# Antibody swaps against a Bacillota carrier domain-containing protein

Target, a carrier domain-containing protein from Bacillota: MQEIKEIKNEIRSYMKENFLFGYKDDELLDDTSFLEIGVLDSTGIMELVAFLEREFKISVLDEEIIQENLDSIDLISDYLLKKLA

Starting design, an antibody Fv with heavy chain HC and light chain LC, each numbered sequentially from its first residue: VH: QVQLQESGPGLVKPSETLSLTCAVSGYSISSGYVWGWIRQPPGKGLEWIGSILLGSFFVYNPSLKSRVTISVDTSKNQFSLKLSSVTAADTAVYYCAGATGPTETFDNWGQGTLVTVSS VL: QSVLTQPPSVSAAPGQKVTISCSGSSSNIGSYGVSWYQQLPGTAPKLLIYDNNKRPSGIPDRFSGSKSGTSATLGITGLQTGDEADYYCGTKATSNTNVFGGGTKLEIK

Co-folded model of the target and the binder:
């Protein structure tokens, strides 16, 4: 069972490596909206979903690809905890 | 063929809420990459209002964000615009538009509907 | 005031060519693909070019696009009277927004 802190660190690392060119570690808060800061578009959302499926060994259903599940580190981690439970 | 059609009142009083609906036919809203609202004041240029990405992610023009709500009704295959606290500056032709491929560019447009804000 | 700058108008004779410029910044054209739209009088905009230089199906190759740095250019060759329209550039900007140029009126004389 993964700890929520460990999950958040994995998500944060992925976002920084793939979407956050030039951001410092302390500029991405756990509740920062990815859409509002412009780091995700439709292609980026689908790449994020693929990462979650691969990294956490889950299947993300089409109806689960929604802003309420994916728009921040906090939202993704909450989604993953439910999915992995 | 994807078709988009705007509907709603053509006249709105100042301070009230402008409300429009875009009906999408020939294509599922849930399968589209981007659905958006763009407006054009008479004799002026295009202004993007906001979009829905992948049917469920909402992005808005920062200059309008405090007054704009975009929503989707997948059961009716429609998406909607509400713009609150309107003034004469909100008089414009309002277009709905969409991107059915991954380009996120507006390759399908409605014919537009004029909304006049007047007392 | 438009985020992207276009000349207000251009003109040319039938059969000639024109270019329409679109000037932006590193936060929009410099970072994202540029699209171009044609708006014939009294009609909705129509996509002509996406991703800087790609044409949708049905758009003839006399319409072309290019991008260099923070500027983009729409080229139209073999001008026809039916090309008389307003032309808008568009792109994304940082913060996941869409921006348009102010439009260029093409007159065929």
């Amino acid at each position: 069972m993964q700890e929520i802190k460990e999950i958040k660190n994995e998500i944060r690392s992925y976002m920084k490596e793939n979407f956050l060119f030039g951001y410092k570690d302390d500029e991405l808060l756990d509740d920062t909206s990815f859409l509002e800061i412009g780091v995700l578009d439709s292609t980026g959302i689908m790449e994020l979903v693929a990462f979650l499926e691969r990294e956490f060994k889950i299947s993300v259903l089409d109806e689960e690809i929604i802003q309420e599940n994916l728009d921040s580190i906090d939202l993704i981690s909450d989604y993953l905890l439910k999915k992995l439970a | 063929q994807v078709q988009l059609q705007e509907s709603g009142p053509g006249l709105v009083k100042p301070s009230e809420t402008l409300s429009l609906t875009c009906a999408v036919s020939g294509y599922s809203i849930s399968s589209g990459y981007v659905w958006g609202w763009i407006r054009q004041p008479p004799g002026k240029g295009l202004e993007w209002i906001g979009s829905i990405l992948l049917g469920s992610f909402f992005v808005y023009n920062p200059s309008l964000k405090s007054r704009v709500t975009i929503s989707v009704d997948t059961s009716k295959n429609q998406f909607s615009l509400k713009l609150s606290s309107v003034t004469a500056a909100d008089t414009a032709v309002y277009y709905c538009a969409g991107a059915t491929g991954p380009t996120e560019t507006f390759d399908n447009w409605g014919q537009g509907t004029l909304v006049t804000v007047s007392s | 005031q438009s985020v992207l700058t276009q000349p207000p108008s251009v003109s040319a004779a039938p059969g000639q060519k024109v270019t329409i410029s679109c000037s932006g910044s590193s936060s929009n054209i410099g970072s994202y693909g540029v699209s171009w739209y044609q708006q014939l009088p009294g009609t909705a905009p129509k996509l002509l070019i996406y991703d800087n230089n790609k044409r949708p199906s049905g758009i003839p190759d006399r319409f072309s696009g290019s991008k260099s740095g923070t500027s983009a250019t729409l080229g139209i060759t073999g001008l026809q009277t039916g090309d008389e329209a307003d032309y808008y550039c568009g792109t994304k900007a940082t913060s996941n927004t869409n921006v348009f140029g102010g439009g260029t009126k093409l007159e065929i004389k």

All structures and outcomes described here are computed predictions; none has been measured in an experiment.

## HC F58Y with HC E104Y

The predicted effect of the paired swaps F58Y and E104Y on binding was strongly detrimental, so the starting design remained the current lead. In that lead, F58 in CDR-H2 hydrogen-bonded through its backbone to target Q67. E104 in CDR-H3 used its side chain to bond with both the backbone and side chain of target S42, despite lying close to the like-charged D41. With both tyrosines in place, the model found no dependable position for the complex. Tyrosine is bulkier than glutamate and carries no charge, which may have cost the S42 contacts, but the pair cannot be separated.

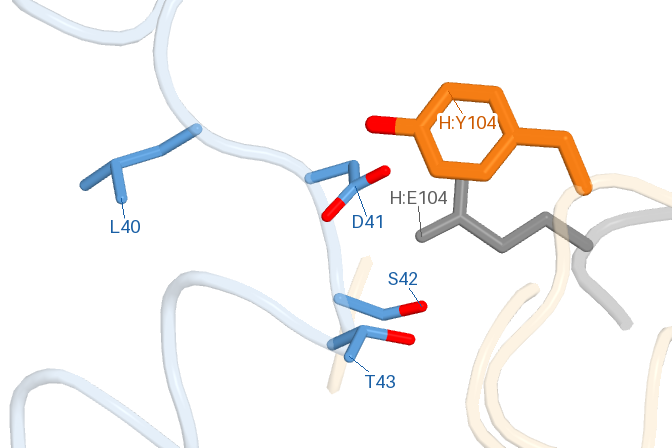
HC E104Y beside target residues L40, D41, S42 and T43, with the old side chain in gray, the new one in orange and the target's residues in blue. Each close-up shows one of several predicted models, with close polar atoms joined by dashes; the text follows the consensus of the predictions, so the two can differ.

## LC K92Y

Flagged for LC K92Y in CDR-L3: a complex predicted to be looser than the current lead, which was kept. K92 had formed a salt bridge with target D41. Y92 still rested against D41 but could not pair with its charge, and that loss probably outweighed a new bond from LC N96 to the backbone of target L35.

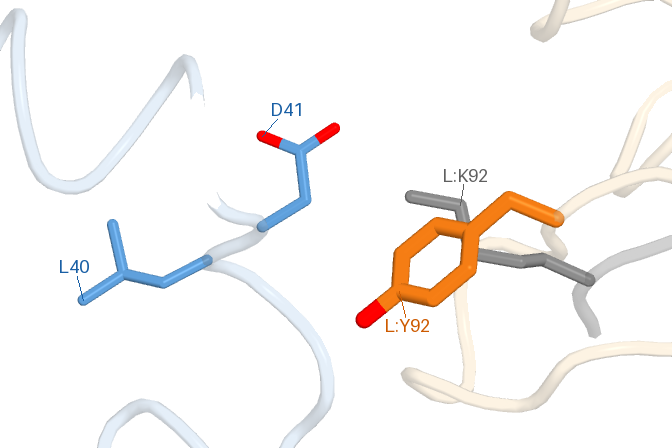
LC K92Y beside target residues L40 and D41.

## HC F57L

In the F57L variant, the bond with the target was predicted to be far weaker than in the current lead, which stayed in place. F57, in CDR-H2, had reached more of the target than any other binder residue, touching L35, I45, I65, I66, Q67 and L70. With L57 the modelled complex lost its defined arrangement. Leucine is also nonpolar, but it is smaller and lacks the aromatic ring, so it may have filled this largely greasy site poorly.

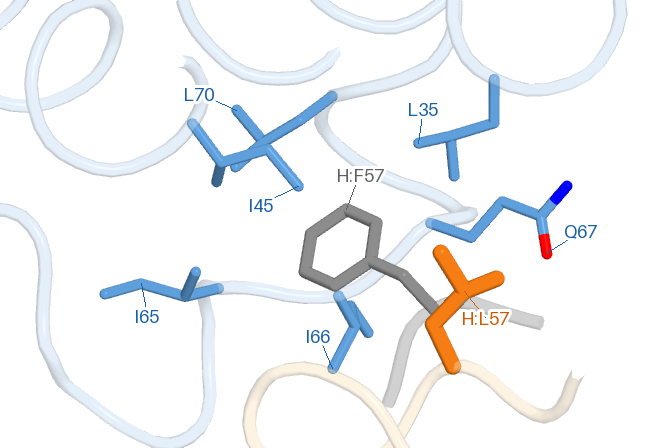
HC F57L beside target residues L35, I45, I65, I66, Q67 and L70.

## HC S56V with HC E104N

By prediction, S56V and E104N together appeared to compromise binding severely, and the current lead was retained. S56 in CDR-H2 had touched target I66, while E104 had held S42 as described above. Neither V56 nor N104 could be placed reliably against the target. Asparagine is polar but shorter than glutamate and uncharged, so it may have been a poor substitute at S42; how much S56V contributed is unknown.

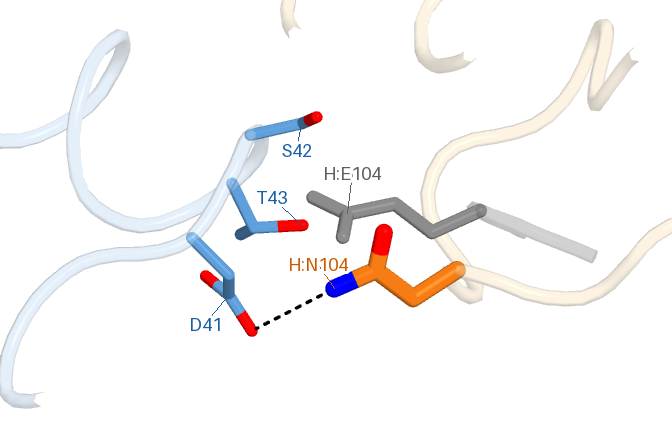
HC E104N beside target residues D41, S42 and T43.

## HC Y33M with HC F57Y

If the binder underwent Y33M and F57Y together, its complex with the target was expected to form far less readily, so the current lead did not change. Y33 in CDR-H1 had made only marginal contact with target S42, whereas F57 filled the greasy site around I45 and I66. The altered binder had no trustworthy pose. Tyrosine keeps the ring but adds a polar hydroxyl, which may have suited those nonpolar neighbors badly, though Y33M could also have contributed.

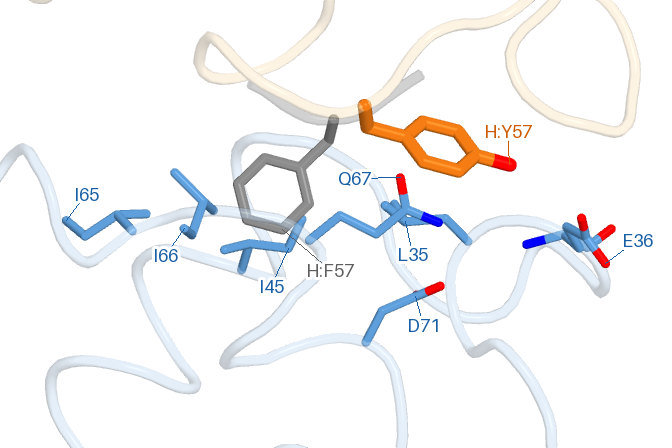
HC F57Y beside target residues L35, E36, I45, I65, I66, Q67 and D71.

## HC V59L with LC Y32F

The predicted effect of V59L and LC Y32F on binding was close to neutral, and the current lead was kept. V59 in CDR-H2 had lain against target L35, and L59 did the same, one nonpolar side chain replacing another. In CDR-L1, Y32 had only grazed G38, and F32 made no lasting contact. LC N96 gained a bond to the backbone of L35, without a visible benefit to the overall prediction.

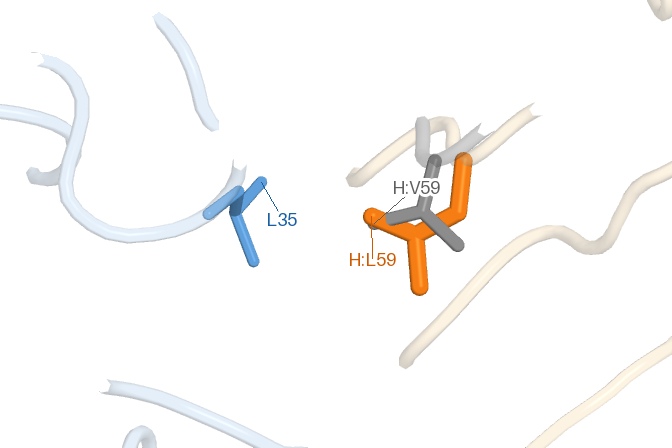
HC V59L beside target residue L35.

## HC F57E

Flagged for F57E: a complex predicted to be much looser than the current lead, which again stayed. The swap put a negatively charged side chain where F57 had met L35, I45, I65, I66 and L70 of the target. No credible arrangement emerged for E57, plausibly because a charge is costly to bury among nonpolar side chains.

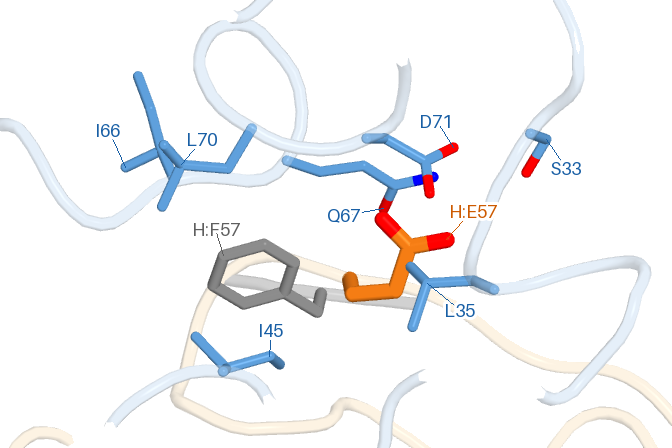
HC F57E, laid onto the earlier design's pose, beside target residues S33, L35, I45, I66, Q67, L70 and D71.

## HC F57S

In the F57S variant, the bond with the target was predicted to be far weaker than in the current lead, which carried on unchanged. Serine is small and polar, so it probably could not replace the broad nonpolar surface that F57 had offered the same target residues. The model gave no settled placement for S57.

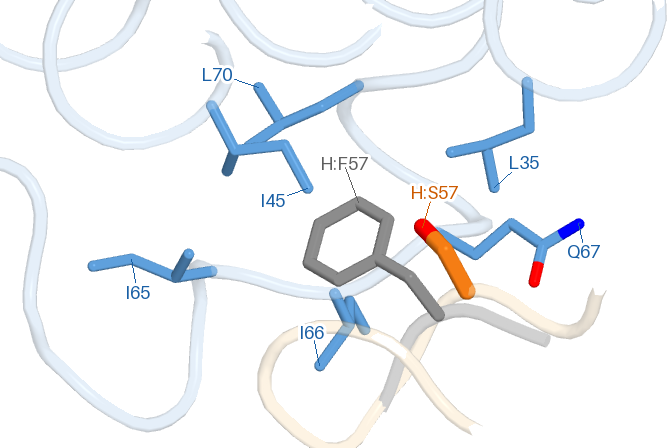
HC F57S, laid onto the earlier design's pose, beside target residues L35, I45, I65, I66, Q67 and L70.

## HC F57I

By prediction, F57I appeared to compromise binding severely, leaving the current lead as it was. Isoleucine is nonpolar like phenylalanine, yet the modelled complex again had no reliable geometry. Its smaller, non-aromatic side chain may have left part of the F57 site unfilled.

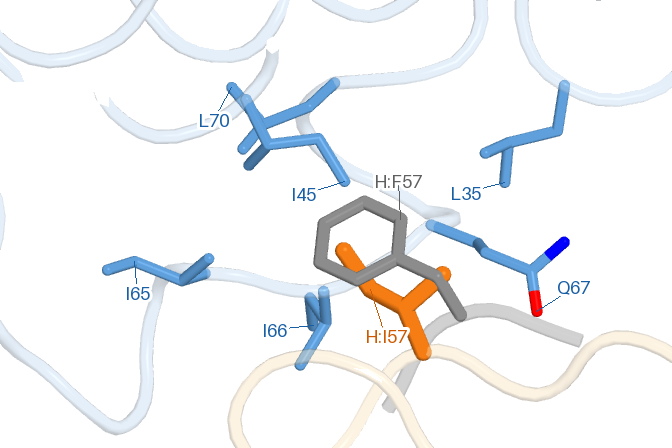
HC F57I beside target residues L35, I45, I65, I66, Q67 and L70.

## HC T103D with HC F106L

If the binder underwent T103D and F106L together, its complex with the target was expected to form more readily, and this double variant became the current lead. Both positions are in CDR-H3, and neither had a lasting target contact before or after. The contacts therefore do not explain the gain, nor do they show which swap mattered.

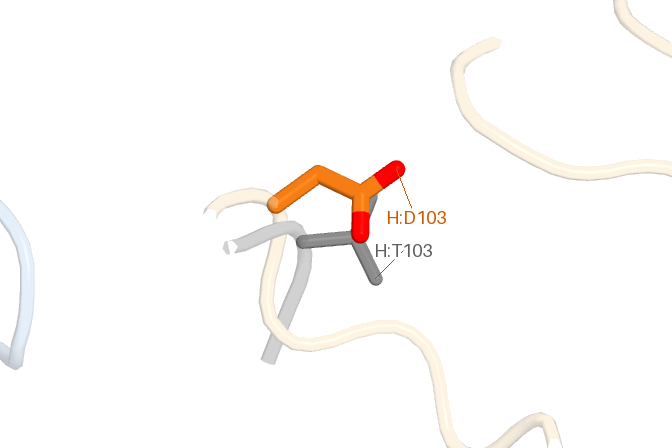
HC T103D, with no target residue close enough to be drawn.

## HC F57I, on the T103D and F106L background

The predicted effect of F57I on binding was detrimental here too, though less drastically, and the current lead was kept. This time the pose held. I57 still touched L35, I45, I65, I66 and Q67 but lost L70, consistent with its smaller size. S56 exchanged its contact with I66 for a side-chain bond to the backbone of I65, while LC T94 and LC S95 gained contacts with G38. These additions did not make up the deficit.

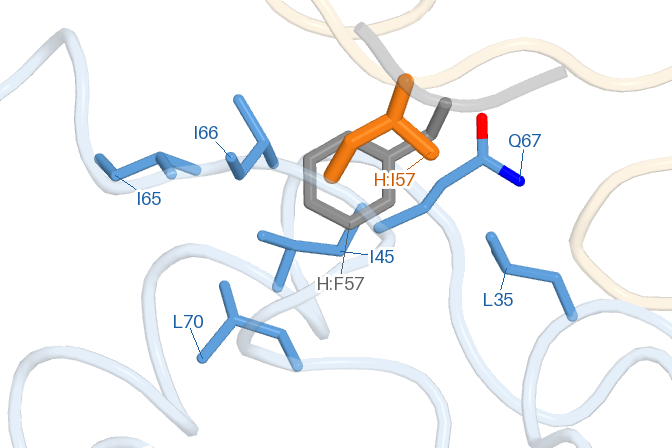
HC F57I beside target residues L35, I45, I65, I66, Q67 and L70.

## HC L54I

Flagged for L54I in CDR-H2: a complex predicted to be looser than the current lead, which was retained. L54 had rested on target S42, I45 and M46, and I54 touched the same three. The contact list does not account for the loss; the different branching of isoleucine may have fitted less well.

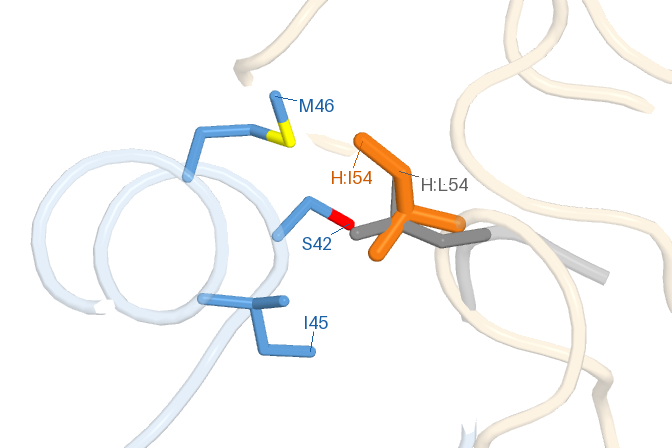
HC L54I beside target residues S42, I45 and M46.

## HC S56G

In the S56G variant, the bond with the target was predicted to be stronger than in the current lead, and the swap was carried forward. S56 had rested on target I66. G56 gave up that contact and instead formed a backbone-to-backbone hydrogen bond with Q67. With no side chain, glycine may have let the two backbones come together more easily.

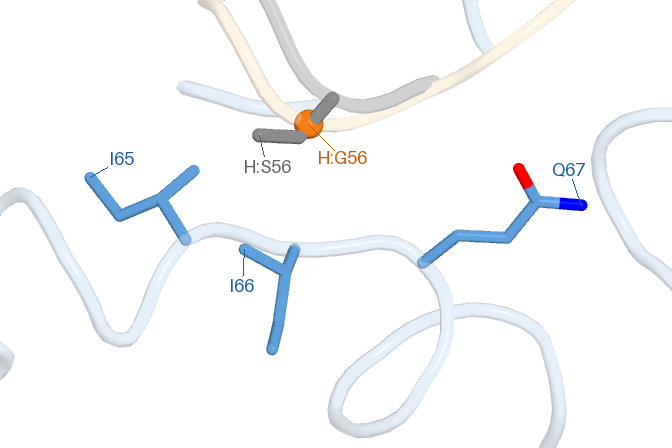
HC S56G beside target residues I65, I66 and Q67.

## HC F57D

By prediction, F57D appeared to compromise binding severely, and the current lead stood. The site around L35, I45, I65, I66 and L70 was offered a short, negatively charged side chain in place of a large aromatic one. No dependable pose resulted, probably because aspartate's charge is ill suited to nonpolar surroundings.

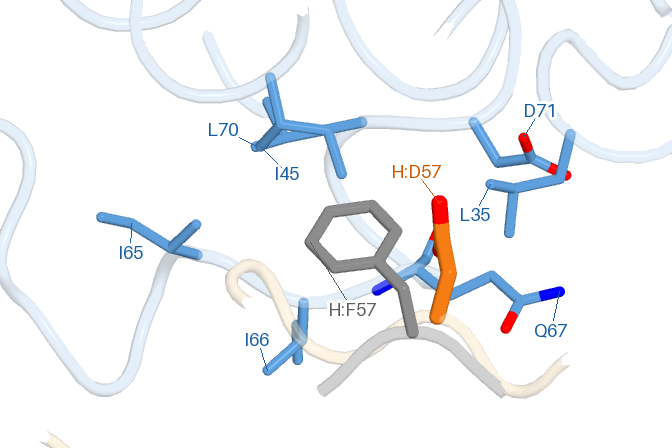
HC F57D, laid onto the earlier design's pose, beside target residues L35, I45, I65, I66, Q67, L70 and D71.

## LC S95A

If the binder underwent LC S95A, its complex with the target was expected to form far more readily, and the variant became the current lead. S95 in CDR-L3 had only brushed L35, E36 and G38. A95 formed a backbone-to-backbone hydrogen bond with G38 and lay against V39 and L40, where a small nonpolar side chain plausibly fits better than a polar one. Nearby, LC T94 gained contact with G38, and HC L53 with I45.

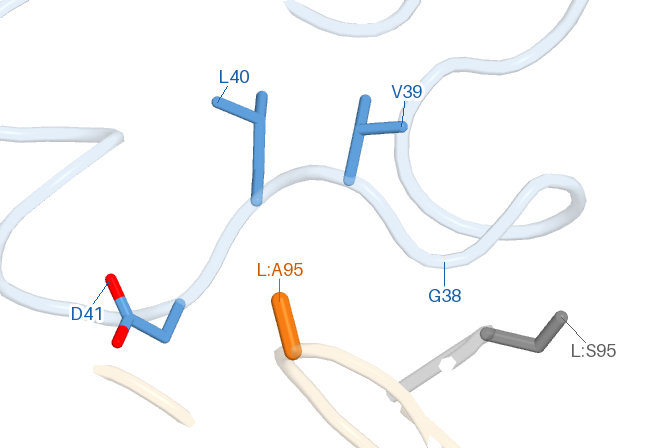
LC S95A, with the old binder laid onto the new pose, beside target residues G38, V39, L40 and D41.

## The final design

The last lead was the best overall, predicted to bind far better than the start. It carries HC S56G, T103D and F106L, and LC S95A: VH: QVQLQESGPGLVKPSETLSLTCAVSGYSISSGYVWGWIRQPPGKGLEWIGSILLGGFFVYNPSLKSRVTISVDTSKNQFSLKLSSVTAADTAVYYCAGATGPDETLDNWGQGTLVTVSS VL: QSVLTQPPSVSAAPGQKVTISCSGSSSNIGSYGVSWYQQLPGTAPKLLIYDNNKRPSGIPDRFSGSKSGTSATLGITGLQTGDEADYYCGTKATANTNVFGGGTKLEIK

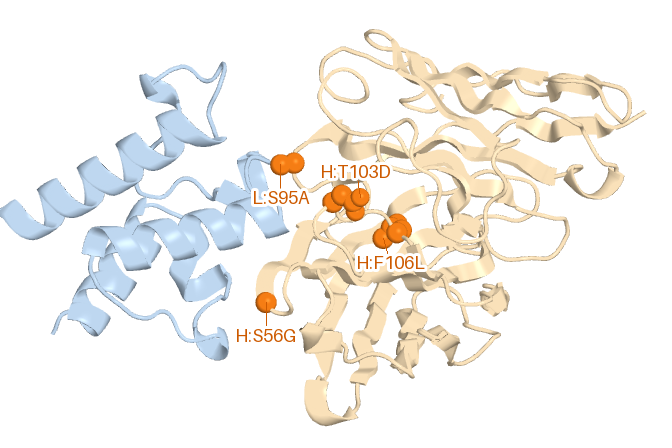
The whole final complex, with the target in pale blue, the binder in pale orange and the side chains that differ from the start as orange spheres.

## What this target wants from a binder

The predictions favor a large, purely nonpolar aromatic side chain at HC 57, set among L35, I45, I65, I66 and L70. Leucine, isoleucine, serine, glutamate and aspartate all did worse there; tyrosine did too, but only alongside Y33M. Leucine is favored over isoleucine at HC 54, against S42, I45 and M46. Next to them, glycine at HC 56 is favored over serine and brings a backbone bond to Q67.

On the light chain, a positive charge at 92 suits target D41, and a small nonpolar residue at 95 suits the G38 to L40 stretch. HC E104 is best kept for its bonds to S42, although both of its replacements were tested only in pairs. HC 59 seems to accept either valine or leucine against L35, again judged from a pair. The benefit of T103D with F106L is worth keeping, but remains unexplained. Above all, the predictions advise against placing charge or small polar groups at HC 57, or giving up the positive charge opposite D41.